Antibody variants against a high-potential iron-sulfur protein

The target is the high-potential iron-sulfur protein from Burkholderiales: MEHSKISRRQLLIAPAALASSSLALAQNGPARVEEDSEQAQALGYRHDTLKVDAKKYPKHQAAQHCANCTFWQGKPNEPWAGCAMFGRKQIANAGWCQVWAKLPA

The starting antibody Fv, numbered sequentially along each chain: VH: QVQLVQSGAEVKKPGASVKVSCKASGYTGNDFLMNWMRQAPGQGLEWMGWILELVGFPTYADKFQGRVTFTLDTSISTAYMELSRLRSDDTAVYYCARFALKPEDLDKAKWGQGTLVTVSS VL: DVVMTQSPLSLPVTLGQPASISCRSSQSVQGYKGLNDLHWYLQKPGQSPQLLIYLASNRAWGVPDRFSGSGSGTDFTLKISRVEAEDVGVYYCMQDLFPTRTFGQGTKLEIK

Predicted structure:
Amino acid sequence: MEHSKISRRQLLIAPAALASSSLALAQNGPARVEEDSEQAQALGYRHDTLKVDAKKYPKHQAAQHCANCTFWQGKPNEPWAGCAMFGRKQIANAGWCQVWAKLPA
Amino acid sequence: QVQLVQSGAEVKKPGASVKVSCKASGYTGNDFLMNWMRQAPGQGLEWMGWILELVGFPTYADKFQGRVTFTLDTSISTAYMELSRLRSDDTAVYYCARFALKPEDLDKAKWGQGTLVTVSS
Amino acid sequence: DVVMTQSPLSLPVTLGQPASISCRSSQSVQGYKGLNDLHWYLQKPGQSPQLLIYLASNRAWGVPDRFSGSGSGTDFTLKISRVEAEDVGVYYCMQDLFPTRTFGQGTKLEIK
Repeated sequence: MEHSKISRRQLLIAPAALASSSLALAQNGPARVEEDSEQAQALGYRHDTLKVDAKKYPKHQAAQHCANCTFWQGKPNEPWAGCAMFGRKQIANAGWCQVWAKLPA
Repeated sequence: QVQLVQSGAEVKKPGASVKVSCKASGYTGNDFLMNWMRQAPGQGLEWMGWILELVGFPTYADKFQGRVTFTLDTSISTAYMELSRLRSDDTAVYYCARFALKPEDLDKAKWGQGTLVTVSS
Repeated sequence: DVVMTQSPLSLPVTLGQPASISCRSSQSVQGYKGLNDLHWYLQKPGQSPQLLIYLASNRAWGVPDRFSGSGSGTDFTLKISRVEAEDVGVYYCMQDLFPTRTFGQGTKLEIK
């Protein structure tokens, strides 16, 4: 089990975002990935594919998002679900990261 | 076609560290996970973790967290696994294996030849 | 973590006869679109493992058609229609849907 540095980084990001999302999730279920975490930054992850910096990630396309990625572990309309790239943490349905791969038809 | 060539066998004493290298030839991209597995004599395969080649980000199996480190040297197409504080039950053959991320490439997985690490007093 | 259970653990087979190996997972390895992230490897004596079947039923390149995989969710089967001497070794199933990769215990196929 990795001892997560993400917990300390969660305390260091915008207080309103931490208070509204992190506290509720930490009490009752798997934590959601934080966009400023080491893991998210390494993968270029954003909760919203439309906010991805296309200059930094030129292969990005707005139609690519977690729910149509081969690594999505949730149902099609679940707002948050697991992904093999992020361990036990949840990623957003509308999110994106640079290892996005098309889900086969 | 990727080939993975691992460093040679090692004999270590308890408490020491070992660093196994895995050199990829014919490397054609970064859409892969470099996995590390081990196999103790007469035992099955055990996954130790992976490193994402694209960004060098590792994930370790819980059993090895705190004792194992994966690194990459992209200038020579080589991955490394270092296991510290060795004990006799770390005696095993250690394998690297390069697994594709994309479904259309899943049959392109390649395994190294294995590196025997013997830990004995 | 997902536990992968193989049976039998030892499989003596007469040359030319069929063989069947079962793999069960403690949780479904079927993803959202119905793909089963379950793979079969063969480790021949003295060699590293080699991929036989990926995504439950697809033969890897160069694998003879006497090998086939089937199953879904938690229950999977590898079949060899006619065992040959070169098929001797240890067969592993492996899942990679979840963050960890998990191997079954292995099934040792031997010619009796």

All structures and effects described here come from computation, not from experiment.

What does heavy F57V do in CDR-H2, where the phenylalanine rests against Q39 and A42 in a target helix? The swap is predicted to be deleterious, so the starting design remains the incumbent. The variant cannot be placed reliably on the target, but valine may be too short to cover the helix as the ring does.

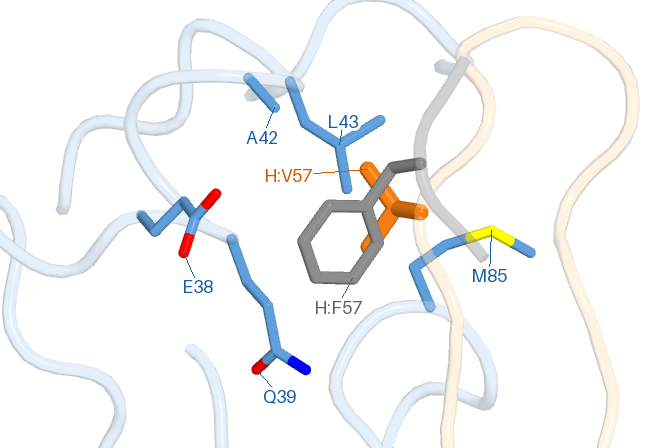
Heavy F57V, with the old side chain gray, the new one orange, and target E38, Q39, A42, L43 and M85 blue. Only one of the repeated predictions is pictured each time, with dashes for its possible hydrogen bonds; the text counts only contacts that most of the models share.

What if heavy F57V comes with heavy P103G, replacing a CDR-H3 proline that touches target T70 and P104? Predicted binding is weaker than the incumbent's. The binding geometry is uncertain; glycine could loosen the loop, but its share of the loss is unknown.

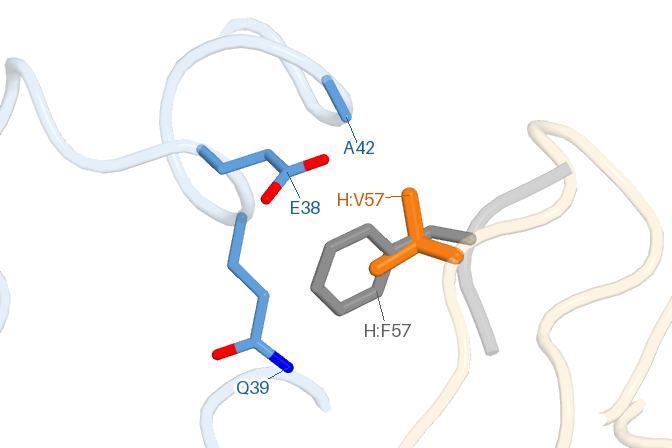
Heavy F57V beside target E38, Q39 and A42.

How does a design fare with heavy L52Q and light Y32F, where the leucine contacts target L43 and the CDR-L1 tyrosine meets target W72, P76 and L103? It is predicted to bind far more weakly. No dependable structure emerges. A polar amide at a hydrophobic contact is a plausible cause, though the missing tyrosine hydroxyl could also matter.

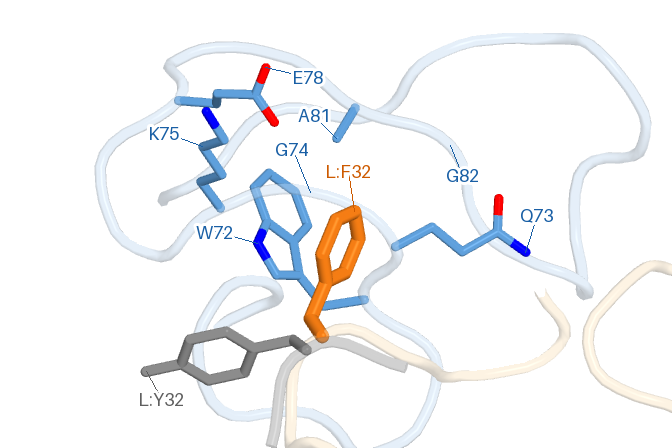
Light Y32F, laid onto the earlier design's pose, with target W72, Q73, G74, K75, E78, A81 and G82.

And heavy L52D alone, at that same CDR-H2 contact with target L43? This is predicted to be strongly deleterious. The new contacts cannot be trusted, but burying a charge against a leucine is generally costly, which suggests that this position needs a nonpolar side chain.

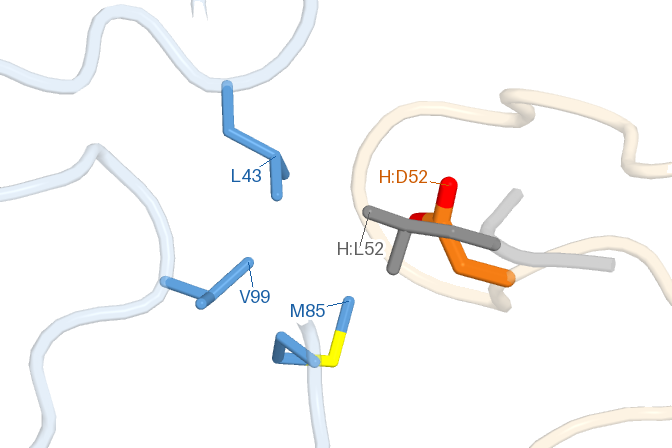
Heavy L52D near target L43, M85 and V99.

What follows from light P99F, at a CDR-L3 proline lying against target G87? The modelled interface improves, and this design becomes the incumbent. The phenylalanine keeps G87 and reaches target R88, so broader coverage of that loop probably helps. Elsewhere, heavy W50 gains target A84, while heavy V55, heavy L101 and light Y32 lose target A42, V99 and W72, respectively.

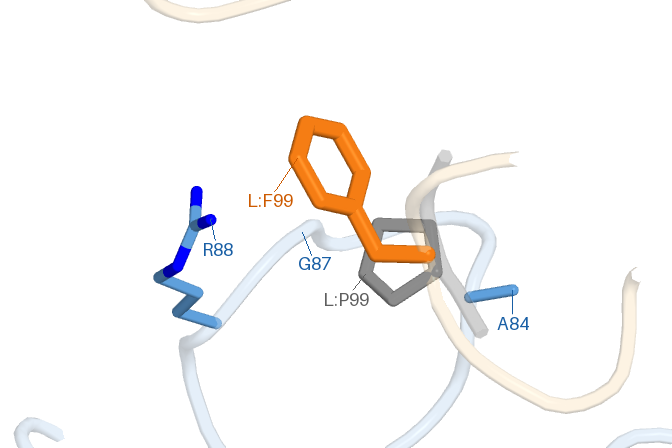
Light P99F with target A84, G87 and R88.

What about heavy L52I with light F98W, when the incumbent's leucine sits against target V99 and its CDR-L3 phenylalanine only grazes target Q73? Predicted binding is stronger, and both swaps are carried forward. The isoleucine meets target L43, and the tryptophan settles against Q73. Heavy L33, F57 and L101 also gain contacts with target M85, A42 and V99, respectively. A better hydrophobic fit, a larger ring or both could be responsible.

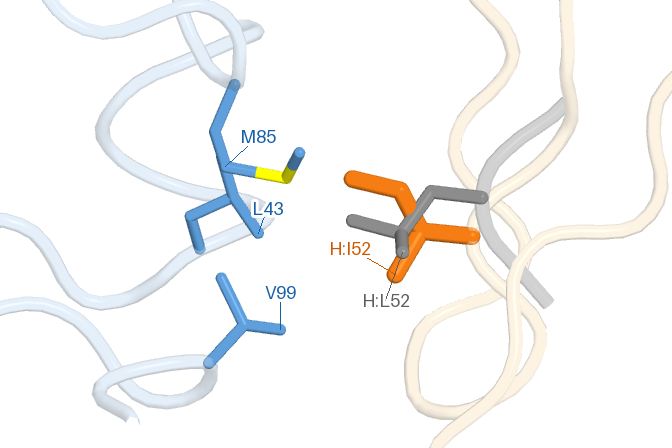
Heavy L52I among target L43, M85 and V99.

How does heavy L33D affect CDR-H1, where the leucine leans on target M85? The modelled interface deteriorates sharply. The aspartate finds no lasting partner, probably because a carboxylate suits methionine poorly. Although light W98 gains target R88, the salt bridge from heavy D62 to R88 disappears, as do the contacts of heavy L101 with target V99 and light L35 with target P104.

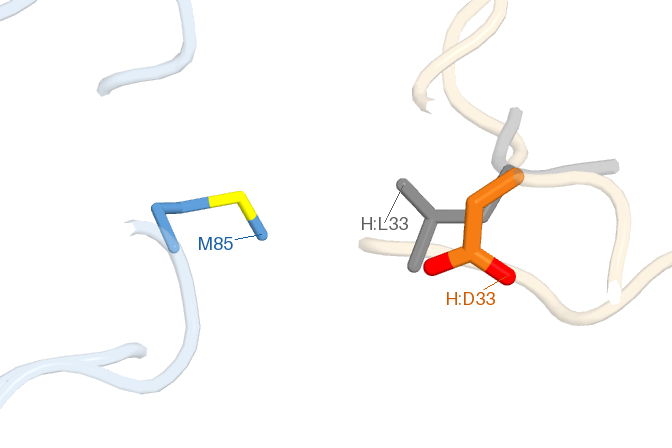
Heavy L33D next to target M85.

What happens with heavy F57I, now that the ring spans target E38, Q39 and A42? The design is predicted to bind more weakly. Isoleucine retains only A42, and light Y32 loses target G74. Taken with the valine result, this suggests that the helix needs the breadth of a ring as well as a nonpolar surface.

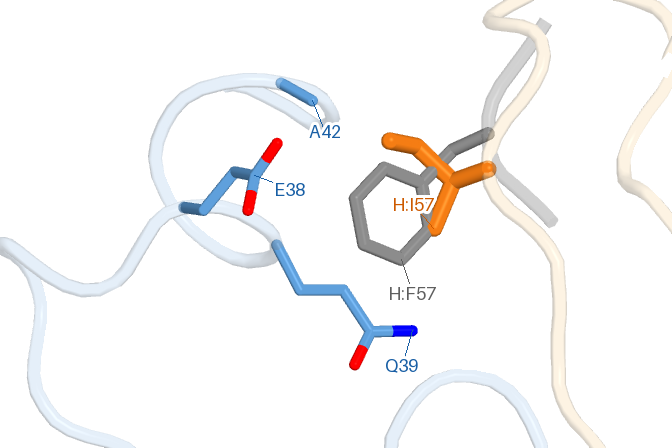
Heavy F57I alongside target E38, Q39 and A42.

What comes of pairing heavy I52P, at the contact with target L43, with light Y32G, whose tyrosine now lies along target G74 and K75? The pair is predicted to be deleterious. Proline only brushes target M85 and V99, glycine hardly reaches target W72, G74 and P76, and heavy L101 loses M85. Both swaps remove bulk, so either may leave the interface underfilled.

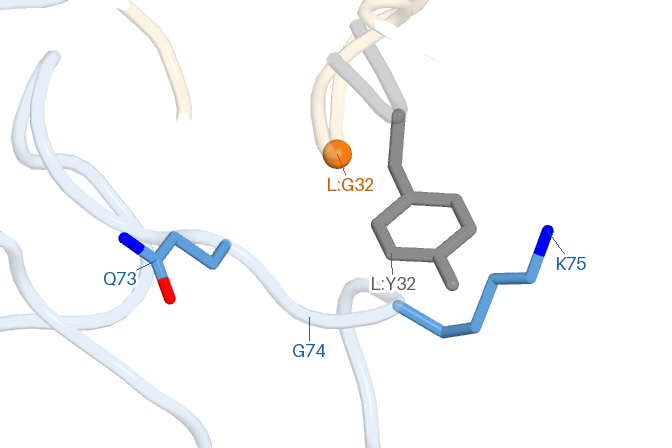
Light Y32G near target Q73, G74 and K75.

How do light Y32L and light L97F behave, replacing that same tyrosine and a CDR-L3 leucine whose backbone hydrogen-bonds to target Q73? This design is predicted to bind more tightly and takes over as the incumbent. Light L32 nestles among target N68, W72, P76 and L103. Light F97 keeps the backbone bond and adds packing against Q73. These gains seem to outweigh a lost hydrogen bond from light T100 to target R88, though neither swap can be credited alone.

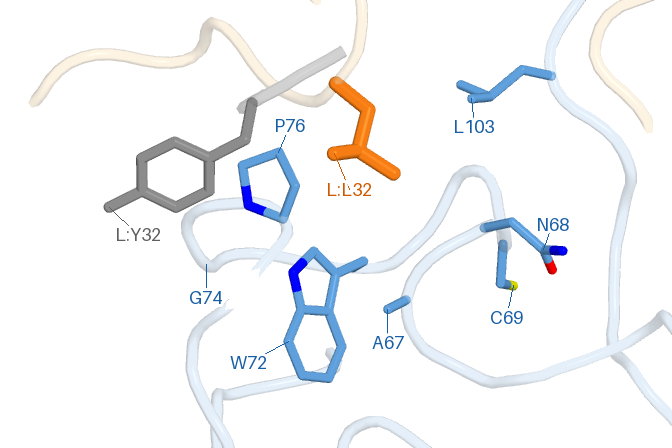
Light Y32L, with the old binder laid onto the new pose, amid target A67, N68, C69, W72, G74, P76 and L103.

What is the effect of light L35K with light F97V, where the CDR-L1 leucine touches target P104 and the ring lies against target Q73? Predicted binding is weaker. Lysine trades the P104 contact for a hydrogen bond to target T70, valine keeps only the backbone bond to Q73, and light L32 loses target N68. The new polar bond apparently does not repay the lost packing.

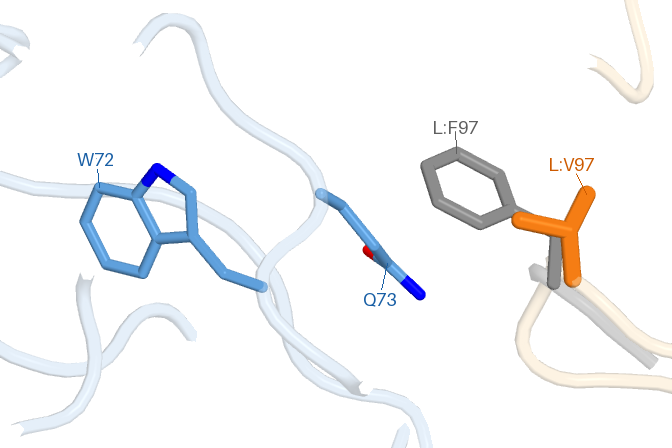
Light F97V beside target W72 and Q73.

What if heavy L54T replaces a CDR-H2 contact with target Q98 while light F99R replaces the ring on target G87 and R88? The modelled interface deteriorates greatly. Threonine makes no stable contact, and arginine retains only G87. Heavy L33 also loses target M85, and heavy W50 loses target A84. The shorter threonine, a positive charge placed near R88, or both may explain the drop.

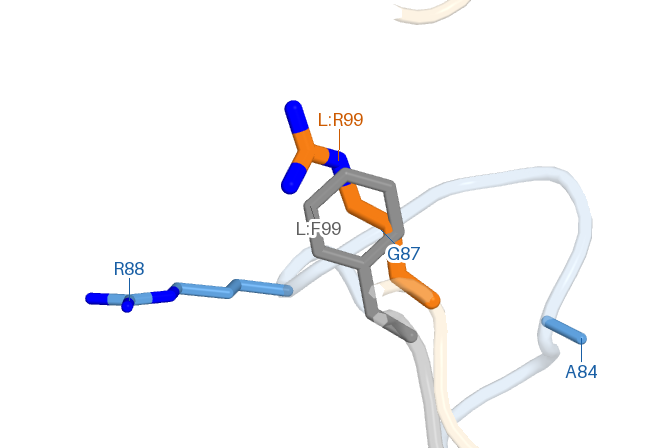
Light F99R with target A84, G87 and R88.

Where do heavy V55G and light L35M lead, given that the valine now touches target Q98 and the leucine target P104? Together they are predicted to be deleterious. Methionine holds P104 and adds target L103, whereas glycine has no consistent partner. Losing the valine's packing or loosening CDR-H2 is a reasonable explanation, but the methionine may carry its own cost.

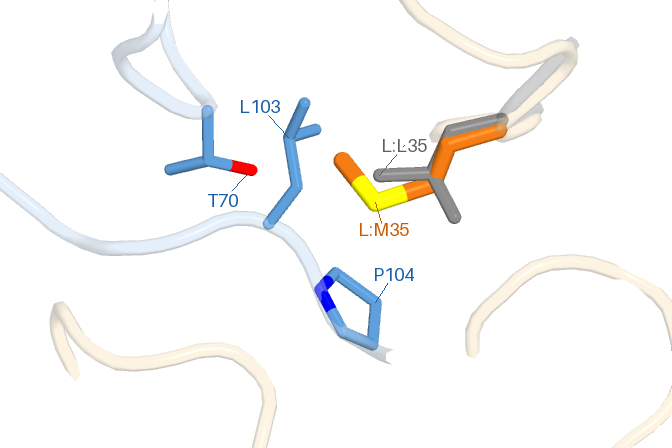
Light L35M near target T70, L103 and P104.

How about heavy F57L with light F97I, exchanging one ring on target E38, Q39 and A42 and another on target Q73? Predicted binding is much weaker. Heavy L57 touches target Q39 and L43, while light I97 keeps just the backbone bond. Heavy I52 shifts from L43 to target M85, light F99 gains target A84, and light L32 loses target N68 and P76. This fits a preference for aromatic side chains at both positions, without showing which matters more.

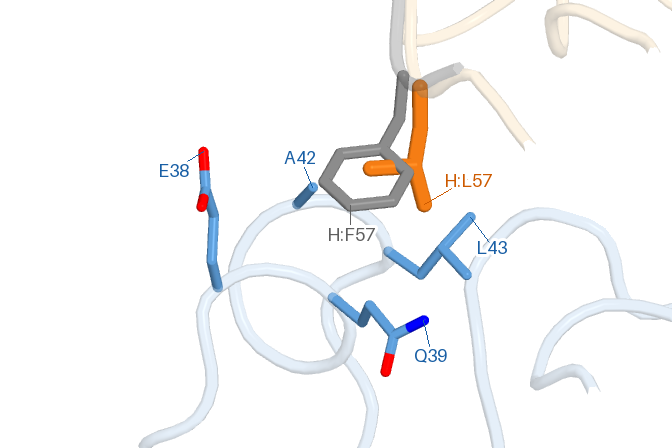
Heavy F57L alongside target E38, Q39, A42 and L43.

What does light K33N do in CDR-L1, where the lysine lies against target L103? The design is predicted to bind more weakly, and the incumbent stays. Asparagine keeps L103, adds target P104 and hydrogen-bonds to its backbone, while light L32 loses target N68. These contacts do not readily explain the outcome.

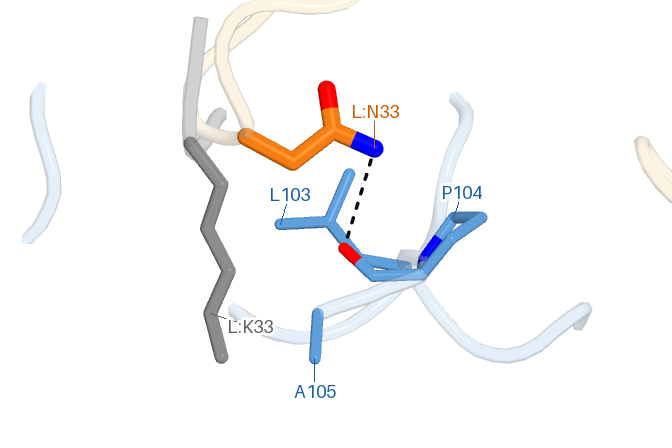
Light K33N with target L103, P104 and A105.

The best design overall carries heavy L52I and light Y32L, L97F, F98W and P99F. Its predicted binding is far stronger than that of the start, and its interface is modelled with confidence.

Its sequence: VH: QVQLVQSGAEVKKPGASVKVSCKASGYTGNDFLMNWMRQAPGQGLEWMGWIIELVGFPTYADKFQGRVTFTLDTSISTAYMELSRLRSDDTAVYYCARFALKPEDLDKAKWGQGTLVTVSS VL: DVVMTQSPLSLPVTLGQPASISCRSSQSVQGLKGLNDLHWYLQKPGQSPQLLIYLASNRAWGVPDRFSGSGSGTDFTLKISRVEAEDVGVYYCMQDFWFTRTFGQGTKLEIK

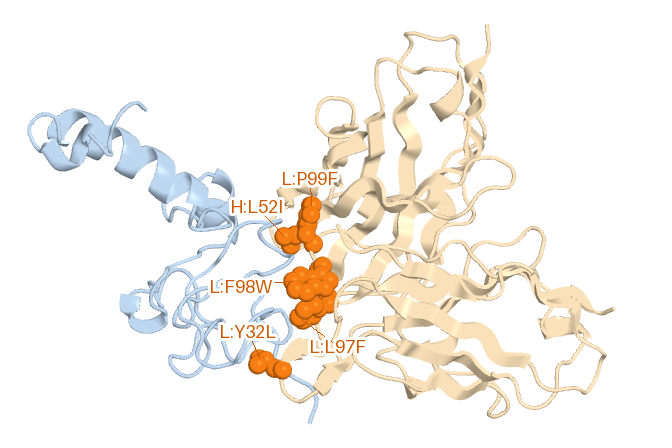
The whole final complex, with the target pale blue, the binder pale orange and the side chains that differ from the start as orange spheres.

What, then, does this target want from a binder? The predictions favor broad nonpolar packing across its helical patch and loops. On the heavy chain, that means an aromatic ring at 57 over target E38, Q39 and A42, a branched hydrophobic residue at 52 against target L43, and leucine at 33 against target M85. The best design also keeps heavy L54 and V55 on target Q98, heavy W50 and L101 around M85, and heavy P103 on target T70 and P104.

On the light chain, the predictions favor aromatic residues at 97 and 98 around target Q73 and at 99 over target G87 and R88. They also favor leucines at 32 and 35, with lysine at 33, around target L103 and P104. Heavy D62 and light D1 form salt bridges with R88, and the backbone of light 97 bonds to Q73. The preferences at heavy 54 and 55 and light 32, 35, 97 and 98 are less certain because they rest on paired swaps.

The predictions disfavor charged or polar residues at the hydrophobic contacts, aliphatic replacements for the rings at heavy 57 and light 97, and glycine where a side chain supplies packing. An added hydrogen bond is no guarantee of stronger predicted binding.